# Designing a minibinder against CsoR

The target is CsoR, a copper-sensing transcriptional repressor from Bacillales: MMKSEGIIQNATEGKKAVEPRTDKEKERVINRLKRVEGQVRGLQNMVENDRYCMDILIQLSAVQSALKKVGFSVMERHAKTCMTHSIKDGNEEEVIDELLAVINQYSK

The starting design is an 85-residue minibinder: SPLTPKIRRKLMELLAKVMSKEQREEANRYFDLYTNGTMTKEDAKEFYEYSQKVFDEVAKRSDLAPVIMLAYLLIVALIVRKVLQ

The two are predicted to dock like this:
């Protein structure tokens, strides 16, 4: 029985991307996430071994930075997709507003 | 409209993180031409060219800059399309 917290085969049945990533694009994003996963496991070991709290906080800051870069990459690709496919059906205000809101949230 | 007051306000807040004061003032001049209904087809072509130049200049300054500038260019492209129609 495989039980990985956070790995649920159908947990995200919502929207799919209008323009799916190529296999190479997927690999890049997944590899970044795999590196973050390893960093989080390192944090678990540091806590288990009572490592100095500043070392833990430095590593935690690095994990936060790495995840932020993944988020920026996802947003950048979405913005490029919007430019490539033009907003067609008179909802440009709503699409633009949503894009700016996401960018603003990640820029805080 | 690609540049409602709400959209413009949000965009200008983001542009402040990546564009100089002078660059923002110039973008605002073009935005005013559009919102006032006085942007000519020549103004629109100038705006697009200006905006691409600014993109090339600032998009490499940080990880966030290309994301913000792509959103800006999308809005500019939609403005230009509406004026040139």
């Amino acid at each position: 029985m495989m039980k990985s917290e956070g790995i649920i085969q159908n947990a995200t049945e919502g929207k799919k991307a209008v323009e799916p990533r190529t296999d190479k694009e997927k690999e890049r994003v997944i590899n970044r996430l795999k590196r973050v996963e390893g960093q989080v496991r390192g944090l678990q070991n540091m806590v288990e071994n009572d490592r100095y709290c500043m070392d833990i906080l430095i590593q935690l800051s690095a994990v936060q930075s790495a995840l932020k870069k993944v988020g920026f990459s996802v947003m950048e690709r979405h913005a490029k997709t919007c430019m490539t496919h033009s907003i067609k059906d008179g909802n440009e205000e709503e699409v633009i507003d949503e894009l700016l809101a996401v960018i603003n949230q990640y820029s805080k | 409209s690609p540049l409602t007051p709400k959209i413009r306000r949000k965009l200008m807040e983001l542009l402040a993180k990546v564009m100089s004061k002078e660059q923002r003032e110039e973008a605002n001049r073009y935005f005013d031409l559009y919102t006032n209904g006085t942007m000519t087809k020549e103004d629109a072509k100038e705006f697009y060219e200006y905006s691409q130049k600014v993109f090339d200049e600032v998009a490499k300054r940080s990880d966030l800059a290309p994301v913000i500038m792509l959103a800006y260019l999308l809005i500019v492209a939609l403005i230009v399309r509406k004026v040139l129609q």

The site lies mainly on two helical stretches of the target. Binder helix 4 lies against a largely hydrophobic surface that includes target Phe72, Met75, Ala79, Met83, Ile96, Leu99 and Ile103. Binder helix 1 and the loop before it follow the target from the acidic Glu92, Glu93 and Asp97, past Leu100, to Ser107.

All structures and binding effects here are a prediction model's plausible estimates, and none has been measured. Each step makes one replacement in the parent sequence, meaning the best design so far, and only a predicted improvement is carried forward.

## Step 1: A71I

Binder Ala71, in helix 4, rests against target Leu99. A71I is predicted to yield a looser binder than the parent sequence.

The complex cannot be modelled reliably, so the new contacts are unknown. A bulky, β-branched isoleucine may simply not fit where a methyl group sat.

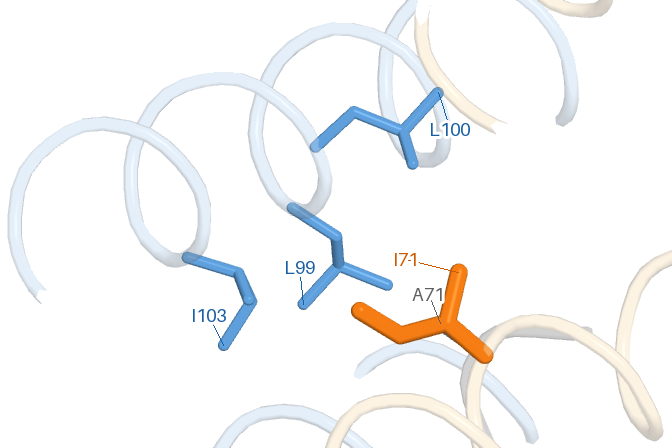
A71I is shown with the old side chain in gray, the new one in orange, and target Leu99, Leu100 and Ile103 in blue. Here and below, any dashes link polar atoms that lie close in one sampled model; the text goes by what most predictions agree on, which may be fewer bonds.

## Step 2: R81A

Binder Arg81, late in helix 4, only grazes target Ser86, Ile87 and Glu92. Applied to the parent sequence, R81A is computed to be about neutral for binding.

Alanine makes no lasting contact, and binder Lys17 loses touch with target Ser107. In this parent, the arginine apparently contributes little.

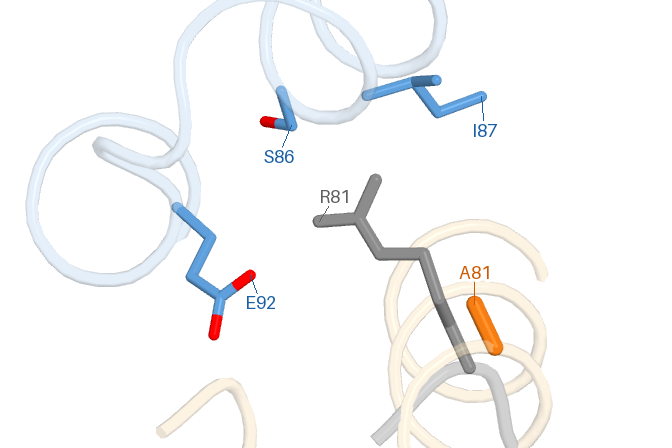
R81A is shown beside target Ser86, Ile87 and Glu92.

## Step 3: K82R

Binder Lys82, in helix 4, forms a salt bridge with target Glu92. The prediction flags K82R as probably indistinguishable from the parent sequence.

Arginine keeps the bridge, although binder Lys17 again leaves target Ser107. Either positive side chain seems able to serve this glutamate.

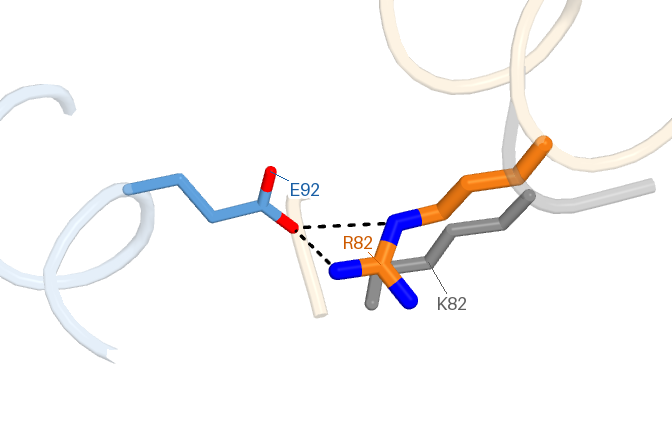
K82R is shown with target Glu92.

## Step 4: K6G

Binder Lys6, in helix 1, lies against target Asp97 and pairs with its charge. Carrying K6G, the binder is expected to attach with about equal firmness.

Glycine gives up both interactions. The loss may be cheap because binder Lys10 also pairs with target Asp97, and because salt bridges exposed to water often add little.

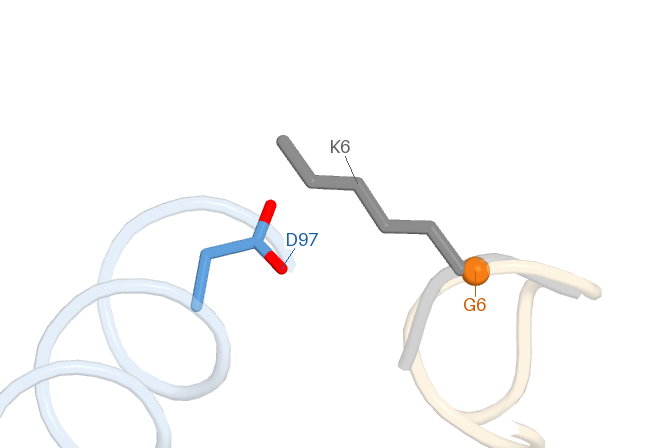
K6G is shown with target Asp97.

## Step 5: I7H

Binder Ile7, in helix 1, touches target Glu93 and Ile96. I7H yields a binder predicted to be roughly equivalent to the parent sequence.

Histidine keeps both contacts, reaches target Asp97 and Leu100, and hydrogen-bonds to the backbone of Glu93. The backbone of binder Ser1 also bonds to that glutamate, but binder Lys10 and Leu11 lose target Leu100. The gains and losses plausibly cancel.

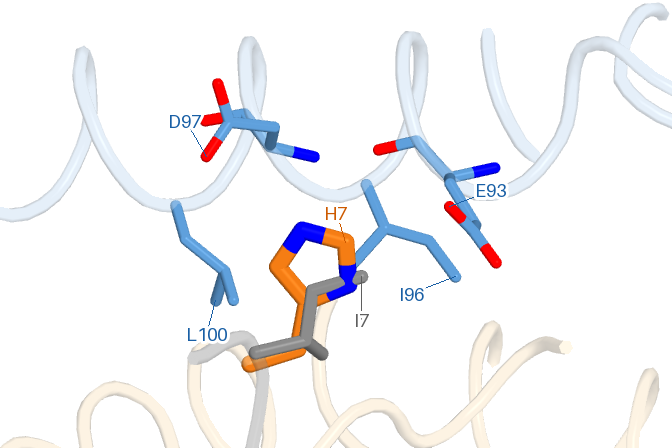
I7H is shown among target Glu93, Ile96, Asp97 and Leu100.

## Step 6: K17T

Binder Lys17, in helix 1, meets target Ser107 at one end of the site. In the model, K17T neither favors nor disfavors binding appreciably.

The shorter threonine has no consistent partner on the target. As steps 2 and 3 also suggest, this peripheral contact seems dispensable.

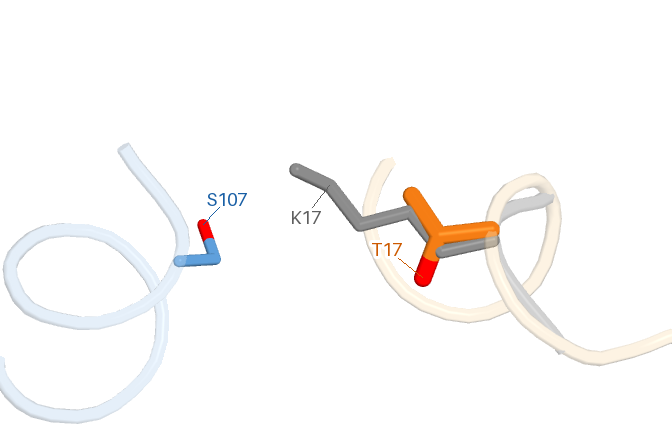
K17T is shown with target Ser107.

## Step 7: L14F

Binder Leu14, in helix 1, sits against target Leu100, Ile103 and Asn104. L14F is predicted to bind much like the parent sequence.

Phenylalanine touches the same residues. Elsewhere, binder Lys6 and Lys10 lose their salt bridges to target Asp97, and binder Leu11 loses target Leu100. The larger hydrophobic surface may compensate for disturbing its neighbors.

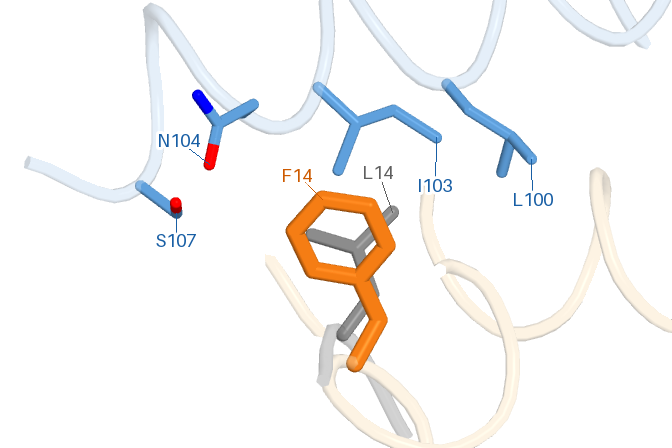
L14F is shown with target Leu100, Ile103, Asn104 and Ser107.

## Step 8: V67L

Binder Val67, in helix 4, nestles among target Met75, Glu76 and Ile103. With V67L, the binder is expected to attach less firmly.

No dependable arrangement of the two chains emerges. Since leucine is also hydrophobic, its greater length and different branching are the likely difficulty.

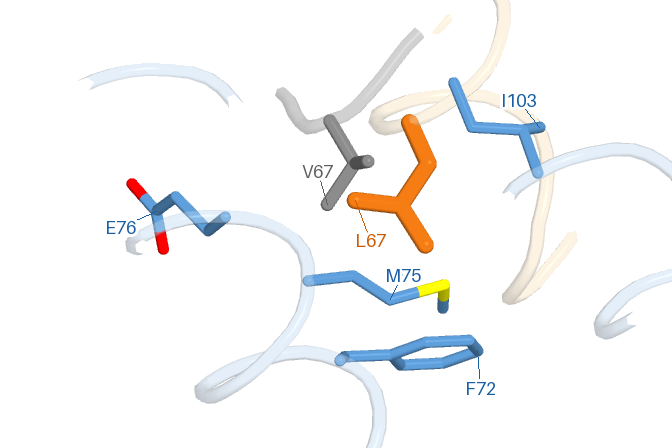
V67L is shown with target Phe72, Met75, Glu76 and Ile103.

## Step 9: A71Y

A71Y places an aromatic ring where binder Ala71 touches target Leu99. The replacement yields a looser binder in the prediction.

Tyrosine contacts target Ala79, Leu99 and Ile103 and hydrogen-bonds to the backbone of Met75, while binder Leu70 loses target Ala79. Together with A71I, this suggests that a small residue here lets the helices approach closely, which extra contacts need not make up for.

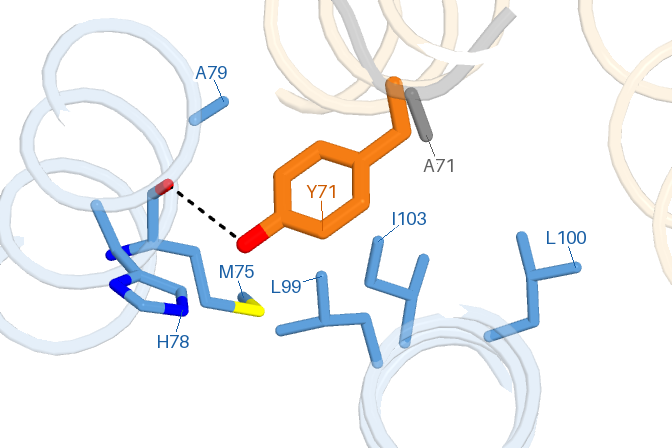
A71Y is shown among target Met75, His78, Ala79, Leu99, Leu100 and Ile103.

## Step 10: P66V

Binder Pro66, early in helix 4, has no persistent contact with the target. Applied to the parent sequence, P66V is predicted to favor binding strongly, and it is carried forward.

Valine rests against target Glu76. Binder Lys82 gains a salt bridge to target Asp89, while binder Lys10 loses target Leu100. Proline restricts the backbone and lacks an amide hydrogen, so removing it may let helix 4 settle better along the site. This step cannot separate that effect from the new contact.

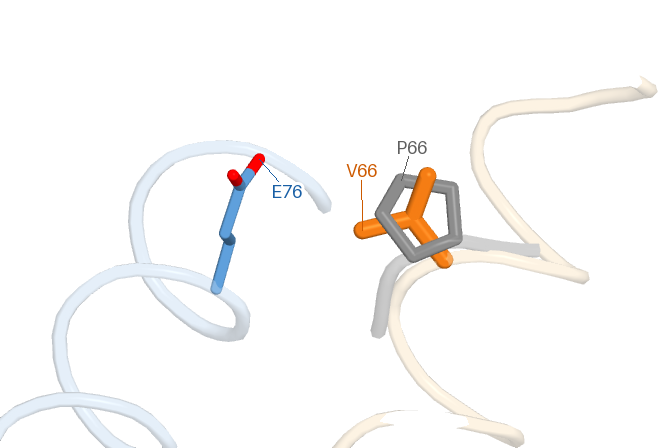
P66V is shown with target Glu76.

## Step 11: V67I

In the new parent sequence, binder Val67 touches target Phe72, Met75, Glu76 and Ile103. The prediction flags V67I as probably looser than this parent.

Isoleucine keeps all these contacts except Phe72. It shares valine's β-branching, so even one added carbon appears to be too much for the space.

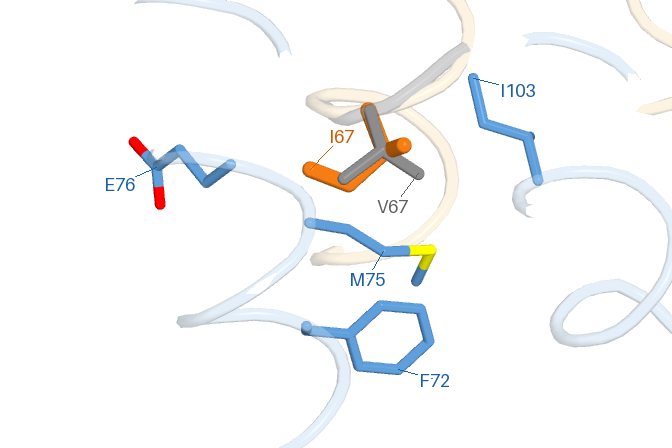
V67I is shown with target Phe72, Met75, Glu76 and Ile103.

## Step 12: L14H

L14H puts a polar ring where binder Leu14 meets target Leu100, Ile103 and Asn104. Carrying it, the binder is expected to attach far less firmly.

Histidine retains Ile103 and Asn104, but both it and binder Leu11 lose target Leu100, and binder Val67 loses target Glu76. Binder Leu73 gains target Met83, and binder Lys17 trades its packing against target Ser107 for a hydrogen bond. Because phenylalanine is tolerated in the earlier parent, the cost of burying polar atoms is a likelier cause than ring size.

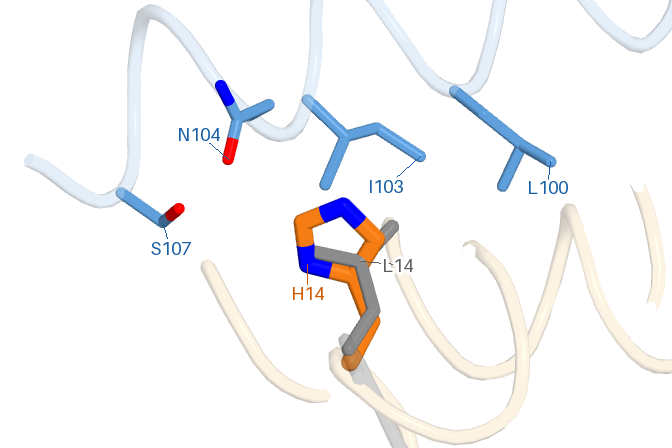
L14H is shown with target Leu100, Ile103, Asn104 and Ser107.

## Step 13: V67F

V67F introduces a phenyl ring where binder Val67 contacts target Phe72, Met75, Glu76 and Ile103. It is computed to yield a much looser binder.

The binder's placement is too uncertain for contacts to be read. Leucine, isoleucine and phenylalanine all fall short of valine, which points to a tight size limit.

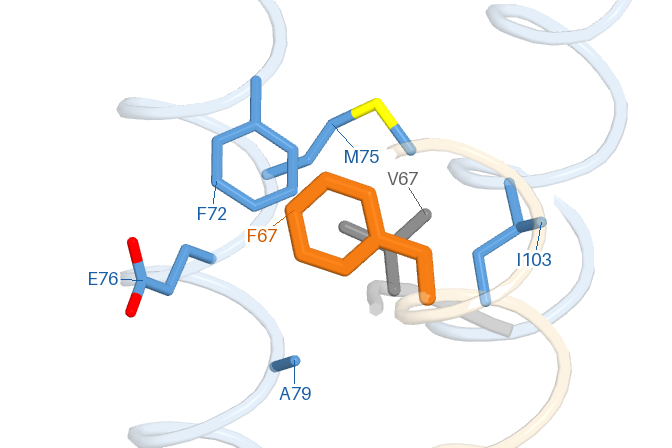
V67F is shown among target Phe72, Met75, Glu76, Ala79 and Ile103.

## Step 14: R81F

In the present parent sequence, binder Arg81 forms salt bridges with target Asp89 and Glu92 and hydrogen-bonds to the backbone of target Ile87. R81F is predicted to disfavor binding strongly.

Phenylalanine finds no stable contact, and binder Lys82 loses its bridge to target Asp89. In helix 1, binder Lys6 and Lys10 gain packing against target Asp97 and Leu100, respectively, and binder Lys17 switches to a hydrogen bond with target Ser107.

Compare the neutral R81A, made when the arginine was hardly engaged. Its polar network appears with P66V, so there is probably more to lose now, although a large nonpolar ring beside acidic residues may carry its own penalty.

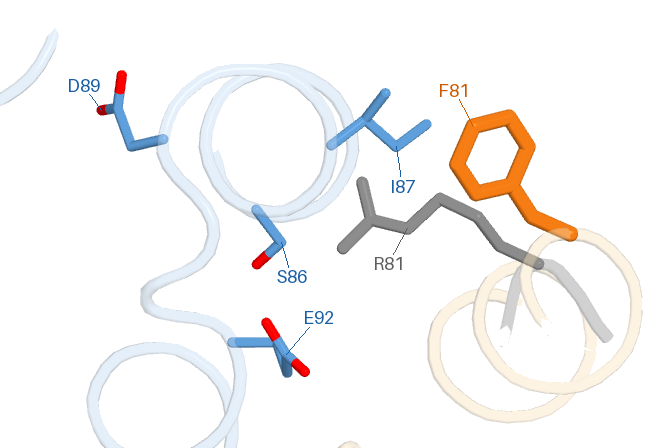
R81F is shown with target Ser86, Ile87, Asp89 and Glu92.

## Step 15: V66N

Binder Val66 lies against target Glu76. The prediction flags V66N as probably tighter than the parent sequence, and this variant becomes the new parent.

Asparagine hydrogen-bonds to Glu76. Meanwhile, binder Leu14 loses target Leu100, and binder Val67 loses target Met75 and Glu76. An amide donor plausibly suits the carboxylate better than valine's methyl groups do, by enough to outweigh those losses.

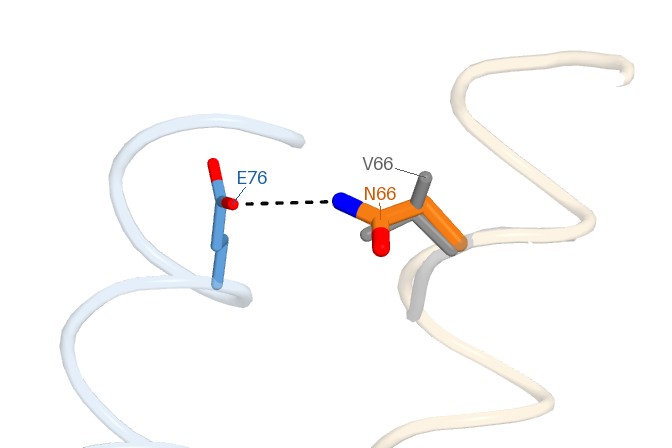
V66N is shown with target Glu76.

## Step 16: T4S

Binder Thr4, in the loop before helix 1, touches target Glu93. With T4S, the binder is expected to attach about as firmly as before.

Serine hydrogen-bonds to Glu93, and binder Ile7 gains contact with target Asp97 and Leu100. Either small hydroxyl-bearing residue seems adequate at this edge.

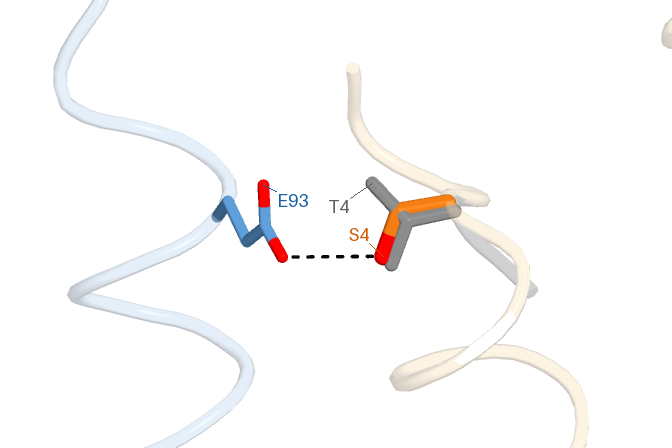
T4S is shown with target Glu93.

## Step 17: L33K

Binder Leu33, in helix 2, makes no regular contact with the target. L33K yields a binder modelled as about equivalent to the parent sequence.

Lysine does not engage the target either, though binder Val67 regains target Glu76. The position is probably too far from the interface to matter much.

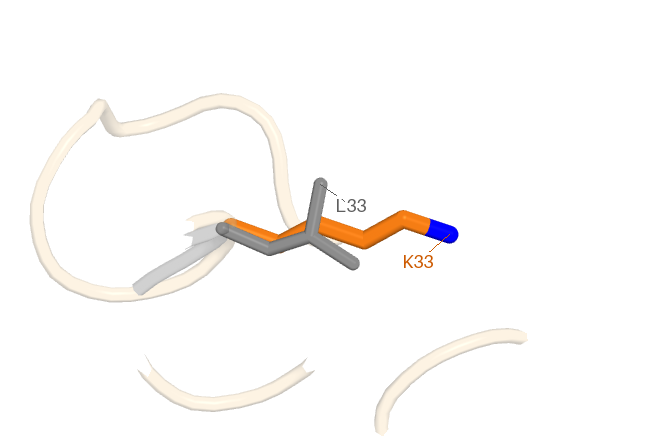
L33K is shown with no target residue near enough to draw.

## Step 18: I7Y

Binder Ile7 still rests against target Glu93 and Ile96. Applied to the parent sequence, I7Y is predicted to disfavor binding.

Tyrosine keeps both contacts, adds target Asp97 and hydrogen-bonds to the backbone of Glu93. As with I7H, binder Ser1 bonds to that glutamate and binder Leu11 loses target Leu100. Unlike histidine, tyrosine does not pick up Leu100 itself. That may matter, but the parents differ and the contacts do not settle the cause.

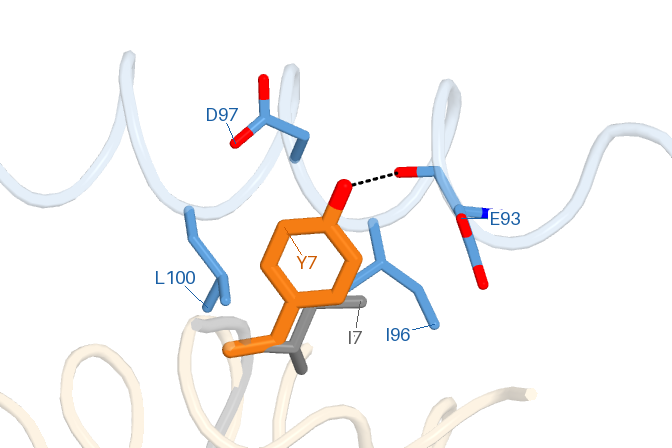
I7Y is shown among target Glu93, Ile96, Asp97 and Leu100.

## The resulting design

The best design comes from step 15 and has this sequence: SPLTPKIRRKLMELLAKVMSKEQREEANRYFDLYTNGTMTKEDAKEFYEYSQKVFDEVAKRSDLANVIMLAYLLIVALIVRKVLQ

It differs from the start only by P66N, reached by way of valine. It is predicted to bind far better than the starting design, and its interface is modelled with confidence.

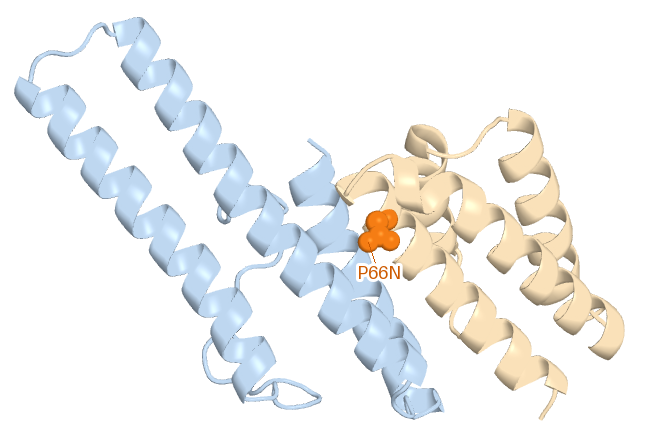
The final complex is shown with the target in pale blue, the binder in pale orange and the P66N side chain as orange spheres.

## What CsoR wants from a binder

The predictions favor a closely fitted hydrophobic face on binder helix 4, formed by Leu64, Val67, Leu70, Ala71, Leu73, Leu74, Ile75 and Leu78. Only positions 67 and 71 of this face are tested, and they favor valine and alanine, respectively, over every larger residue tried.

Around that face, they favor polar partners for the target's acidic residues. Binder position 66 does best with asparagine bonding to target Glu76, followed by valine and then proline. Binder Arg81 and a positive residue at position 82 suit target Asp89 and Glu92.

On binder helix 1, position 14 favors a hydrophobic side chain, leucine or phenylalanine, near target Ile103, and position 7 accepts isoleucine or histidine against target Ile96. Binder positions 4, 6, 17 and 33 each tolerate the one replacement tried.

In the binder, the predictions argue against proline at 66, added bulk at 67 or 71, histidine at 14, tyrosine at 7, and phenylalanine in place of an engaged Arg81.